The binder covers a surface made mostly of β-strands, where aromatic side chains lie among charged ones, with loops and a little helix at the edges. This surface belongs to a Cav p 2.0101-like lipocalin from the rodent family Muridae, and the binder is a nanobody. Every structure and binding effect here is computed, not measured.

Target: MEALWLALVFTWICSRSGSNGQLNVTQISGDWHTIAIAATEIDVITDDGLLKLFFRHLECSKQCKEIILTFYGEVDEECEKFEVKAQNRYLDWFTFTYSGDRYFKIKYVSSASMIIFGYYLKDELYSKYVFILLGKGNSVSEADQQKFTDAYNSIGMSKENVRYLLDKDICPK

Starting nanobody: QVQLQESGGGLVQAGGSLRLSCAASGSSLIPELMGWYRQAPGKQREFVAISLADDIKYAGSVKGRFTISRDNAKNTVYLQMNSLEPEDTAVYYCNVVYDDKVYWGQGTQVTVSA

Modelled complex:
């Protein structure tokens, strides 16, 4: 009776441990490239959008209590490199400074893809949500693409809220 | 399924106070990110207050007058609004993140008369 219950509990815990708010350092650290971004307001990811970010590297430290983010931003139609430290603040949420306070969590990560869910304040007028699909290569699997689609659909975004940015990434490797 | 219900809106004279509540039901999960937003007639929805645990931010126009708080045991988010001004007239929306999903309430009207 208790042995069966413990087996069921352990199986349930193991099956969700990789996504249950505890981060896997070996899956997160490494080189990552922006594949697509979905945003509540499209202007933050088009043209000179503040969140049109071309990721290059994520590096965990302190067992991912801190993550160093390396990315290029678009400034006056030119690439500018940023290295910022994100700090874990509450549960699995991180904060960092980049033209204001930015908040994010890693919603999904595997050996091949990562989905970041972000929240930010623009000029203290609007709050925005963003999903960022990162990949190790030039594309992600159909299954991972579907996870990204499901994520942004869950908050009422549609494909009109999405920009695929790999072909727009002219920034240094 | 998480459902949000705002309450506490109404008509109040300038200088008055209201307390908005946003009760969440359908989940025992601890809310991660909680916030209040408002939309005045003819304007876009704007940020009022947001809480990530003890990290709290306010819009500049309400700082010092409004206070966001939460009661995790009741799964409820509050917005205490003091020193109300006619410019605070809007529909106020609660927003929370549970289990990596974003939820919005239906809104509650606040009207501040001169």

Numbering runs sequentially along each chain, without an antibody scheme. Replacements are always in the binder, and each mutant is made from the running best and compared with it.

The binder's Leu33 rests on the target's Trp93 and Tyr119, while Lys57 forms a salt bridge with target Asp101 and touches Leu121. Do L33W and K57T impair binding? Yes, predicted binding is impaired, and no reliable complex emerges. Crowding by tryptophan or the missing charge could be responsible.

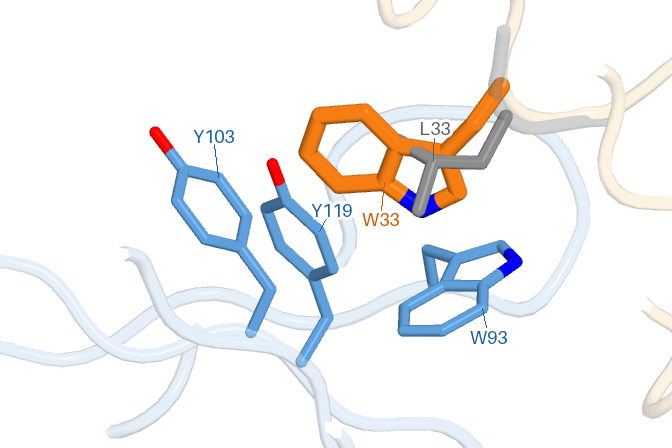
L33W beside target Trp93, Tyr103 and Tyr119, with the old side chain gray, the new one orange and target residues blue. Each close-up shows one of several predicted models, with close polar atoms joined by dashes; only those that persist from model to model count as bonds in the text.

Leu52 lies against the target's Tyr90, Trp93 and Tyr103. Asp100 pairs with target Lys105 and hydrogen-bonds to Lys107, but sits near the like-charged Asp92. What is the expected effect of L52E with D100N? They are expected to diminish binding. The binder's placement becomes uncertain, perhaps because one replacement puts charge among aromatic rings while the other removes a salt bridge.

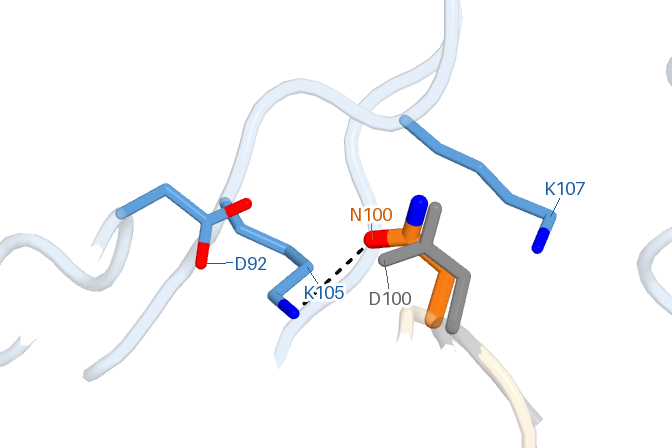
D100N with target Asp92, Lys105 and Lys107.

Glu32 touches the target's Leu91, hydrogen-bonds to Trp93 and pairs with Lys105, close to Asp92. Ile50 meets target Tyr119. How do E32T and I50P affect complex formation? It is predicted to be disfavoured, with no dependable arrangement. Threonine cannot keep the salt bridge, and proline may distort the backbone.

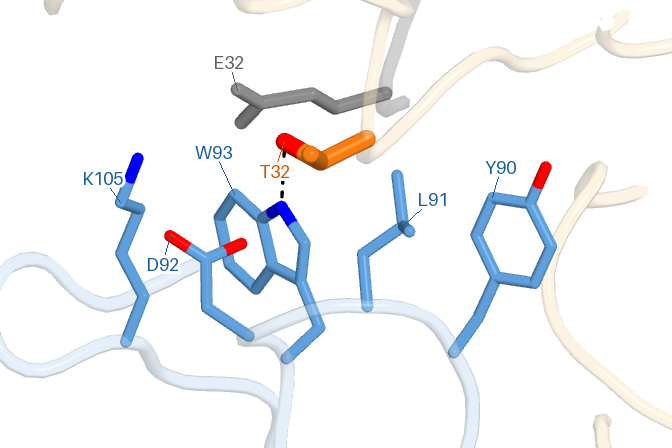
E32T with target Tyr90, Trp93 and Lys105.

What does L52A alone, which shortens the leucine against the target's three rings, mean for engagement? Probably weaker engagement, and the model finds no convincing fit. This single change suggests that leucine's nonpolar bulk is needed here.

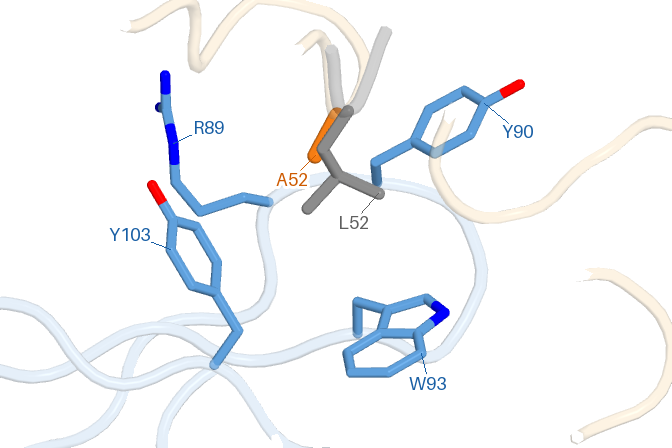
L52A with target Tyr90, Trp93 and Tyr103.

Val102 contacts the target's Phe117, Tyr129 and Ile155. Does V102A impair binding when L52H also replaces the leucine among the rings? Yes, binding is predicted to suffer, and the complex is uncertain. Polar histidine may substitute poorly for leucine, and alanine offers less surface.

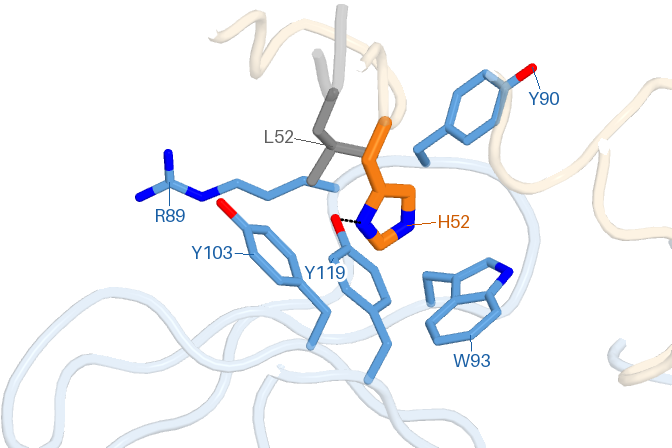
L52H with target Tyr90, Trp93 and Tyr103.

Ile50 touches the target's Tyr119, and Val97 its Phe117. What should we expect from I50L with V97I? They are expected to enhance binding, and this mutant becomes the running best. Leu50 adds target Tyr103, while Ile97 adds Trp93 and Tyr129. Nearby, the binder's Asp100 trades its hydrogen bond to target Lys107 for a salt bridge. A snugger nonpolar fit is plausible, though neither replacement can be credited separately.

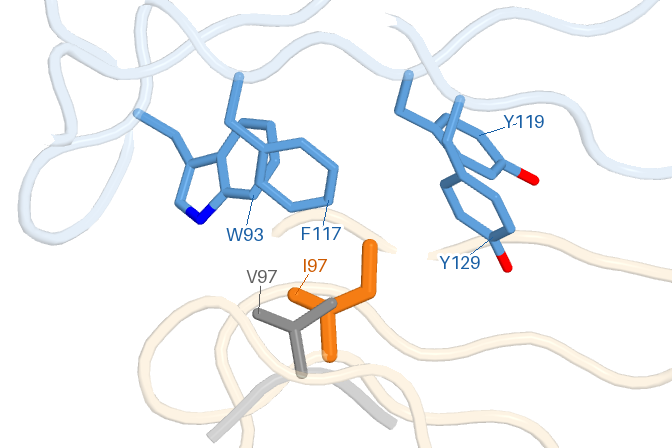
V97I with target Trp93, Phe117 and Tyr129.

Leu52 still sits against target Tyr90, Trp93 and Tyr103. How does L52G affect complex formation? It is predicted to be strongly disfavoured, with no trustworthy placement. As with alanine, the rings presumably lose their packing partner.

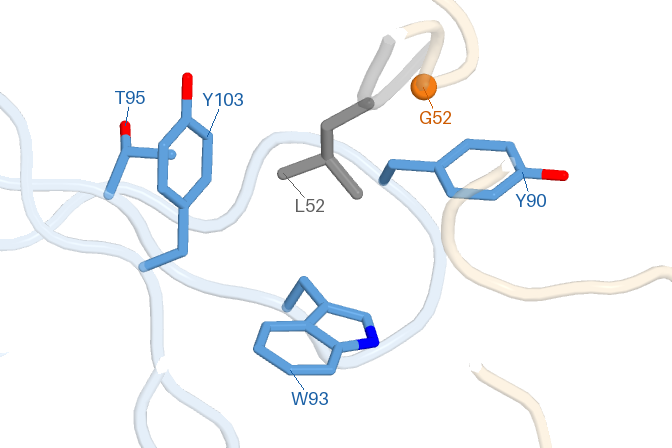
L52G with target Tyr90, Trp93 and Tyr103.

Lys57 now pairs with the target's Asp101 and touches Tyr103, and Ile97 meets its Trp93, Phe117 and Tyr129. What follows for engagement from K57Y with I97V? Probably much weaker engagement. No reliable complex forms in the model, possibly because the salt bridge and the extra packing go together.

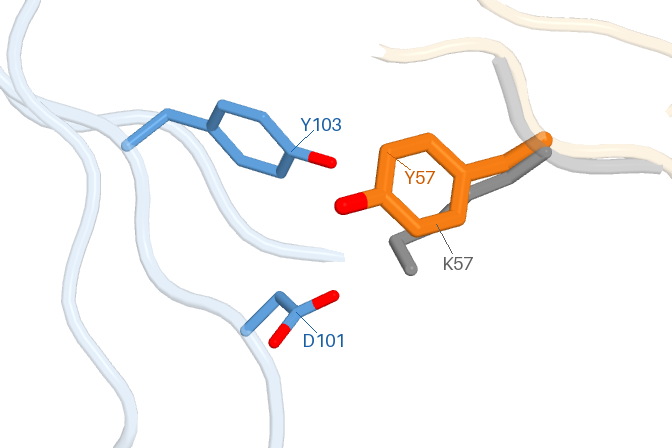
K57Y with target Asp101 and Tyr103.

Ala59 only grazes the target's Glu124. Does A59E impair binding alongside K57V, which replaces the lysine paired with target Asp101? Yes, predicted binding falls, and the fit is uncertain. Both replacements make the binder more negative near acidic target residues, which may be the trouble.

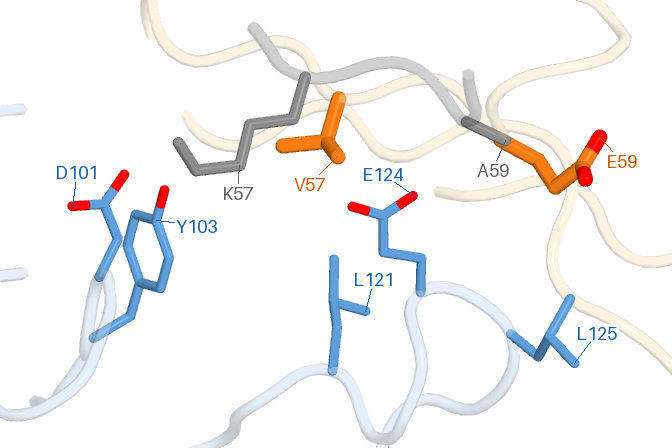
K57V and A59E with target Asp101, Tyr103 and Glu124.

Leu50 rests on the target's Tyr103 and Tyr119, and Tyr58 brushes its Glu124. What is the expected effect of L50K with Y58H? Essentially none is expected, so the running best stays. Lys50 keeps both contacts and hydrogen-bonds to Tyr103, while His58 has no lasting partner. Lysine's long hydrocarbon stem can apparently stand in for leucine.

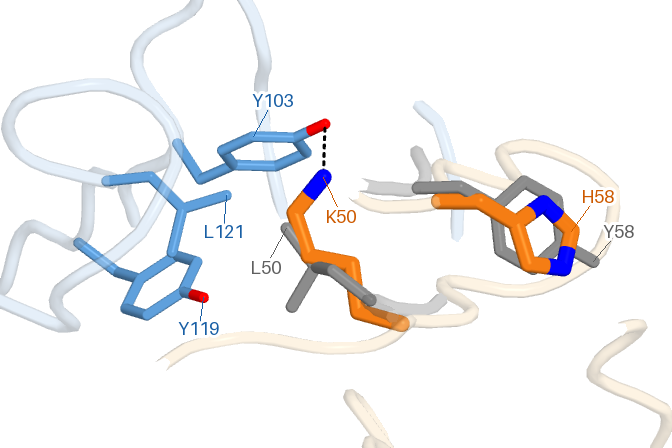
L50K and Y58H with target Tyr103, Tyr119 and Leu121.

Ala53 lies against the target's Tyr90. How does A53G affect complex formation? It is predicted to be favoured, and glycine is carried forward. Gly53 hardly reaches Tyr90, so added contact cannot explain the gain. Extra room or backbone freedom might.

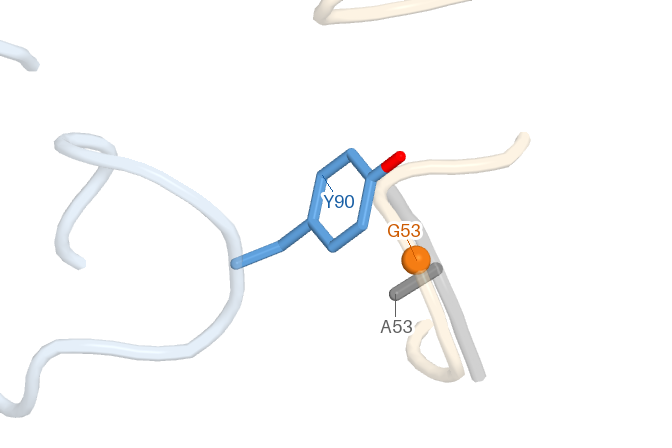
A53G with target Tyr90.

Ile97 contacts the target's Trp93 and Phe117, while Lys101 has no regular partner. What do I97Y and K101Y mean for engagement? Probably weaker engagement. Tyr97 keeps both neighbours and Tyr101 reaches target Ser154, but the binder's Leu50 loses target Tyr103. The larger rings may shift the fit.

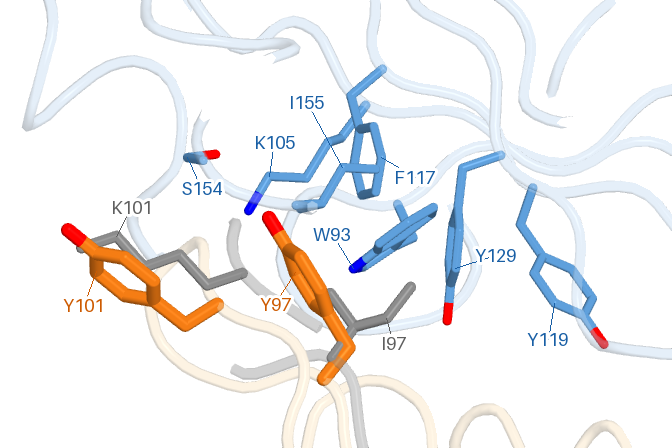
I97Y and K101Y with target Trp93, Phe117 and Ser154.

Pro31 skims the target's Tyr90 and Leu91, and Asp100 forms salt bridges with its Lys105 and Lys107. Do P31L and D100T impair binding? No, predicted binding improves greatly, giving a new running best. Leu31 remains peripheral. Thr100 touches both lysines, hydrogen-bonds to Lys107 and adds target Phe117 and Phe131. Threonine's methyl and hydroxyl seem suited to this mixed patch, although Leu31 may contribute too.

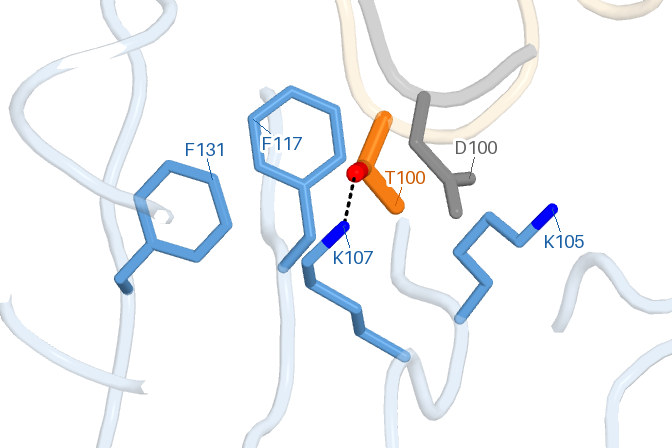
D100T with target Lys105, Lys107, Phe117 and Phe131.

Lys57 now pairs with the target's Asp101 and Glu124, and Thr100 spans its lysines and phenylalanines. What should we expect from K57H with T100Q? They are expected to diminish binding sharply. His57 hydrogen-bonds to target Tyr103 but forms neither salt bridge, and Gln100 keeps the lysines but loses both phenylalanines. Either loss could account for the drop.

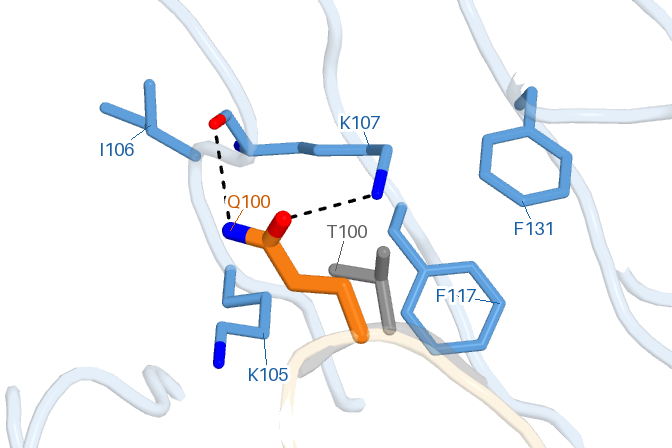
T100Q with target Lys105, Lys107, Phe117 and Phe131.

Leu50 meets the target's Tyr119, and Leu52 its Tyr90, Trp93 and Tyr103. How do L50A and L52G affect complex formation? It is predicted to be heavily disfavoured, with no credible arrangement. L52G was already damaging alone, so this says little about Ala50.

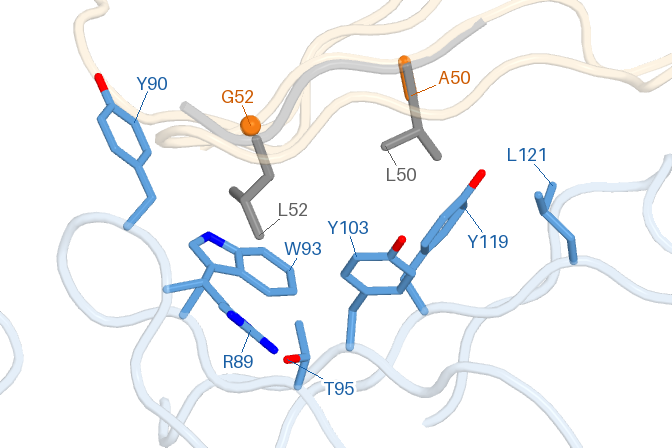
L50A and L52G with target Tyr90, Trp93, Tyr103 and Tyr119.

Leu33 touches the target's Tyr119, and Gly53 just brushes its Tyr90. What follows for engagement from L33Y with G53S? Probably far weaker engagement. Yet Tyr33 hydrogen-bonds to Tyr119, Ser53 presses on Tyr90, and the binder's Asp54 gains a salt bridge with target Arg89. These contacts do not explain the decline, though added bulk may strain the fit.

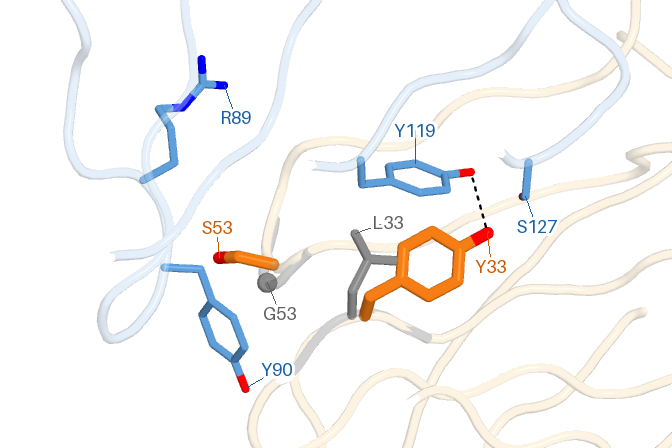
L33Y and G53S with target Arg89, Tyr90 and Tyr119.

Asp55 lightly touches the target's Arg89, Thr95 and Tyr103, and Ile56 has no consistent partner. Do D55G and I56L impair binding? No, they are predicted to improve it, and both are kept. Neither new residue holds a target contact, so the cause is unclear, but it may lie in the shape of the CDR2 loop.

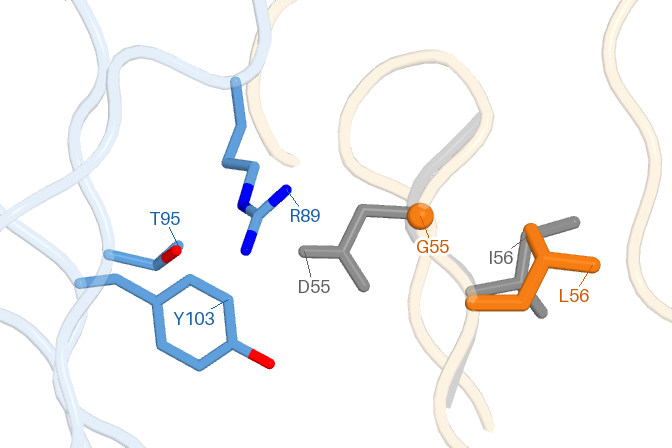
D55G and I56L with target Arg89, Thr95 and Tyr103.

This last mutant is the overall best, carrying P31L, I50L, A53G, D55G, I56L, V97I and D100T. Its interface is modelled with confidence, and its predicted binding is far better than that of the start.

Final nanobody: QVQLQESGGGLVQAGGSLRLSCAASGSSLILELMGWYRQAPGKQREFVALSLGDGLKYAGSVKGRFTISRDNAKNTVYLQMNSLEPEDTAVYYCNVIYDTKVYWGQGTQVTVSA

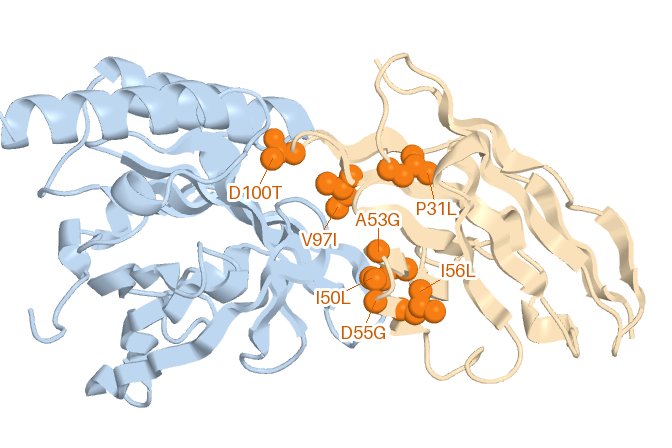
The final complex, with the target pale blue, the binder pale orange and side chains that differ from the start as orange spheres.

The predictions favour medium-sized aliphatic side chains against this target's aromatic face. The clearest case is binder Leu52, against target Tyr90, Trp93 and Tyr103. Binder Leu33, Leu50 and Ile97 extend the packing across target Tyr119 and Phe117, with Val102 on Tyr129, and position 50 also appears to accept lysine. Glycine is favoured over alanine at binder position 53.

Around this core, the preferred design pairs binder Glu32 with target Lys105, and binder Lys57 with target Asp101 and Glu124. Binder Thr100 offers a compact, partly polar side chain where the target's lysines meet its phenylalanines. The framework's Tyr37 and Phe47, never varied, hold the stretch from target Tyr119 to Ser127.

Above all, the predictions argue against shrinking Leu52. They also caution against polar residues there, large rings at binder positions 33 and 97, and giving up the charges at 32 and 57, although those warnings come only from paired replacements.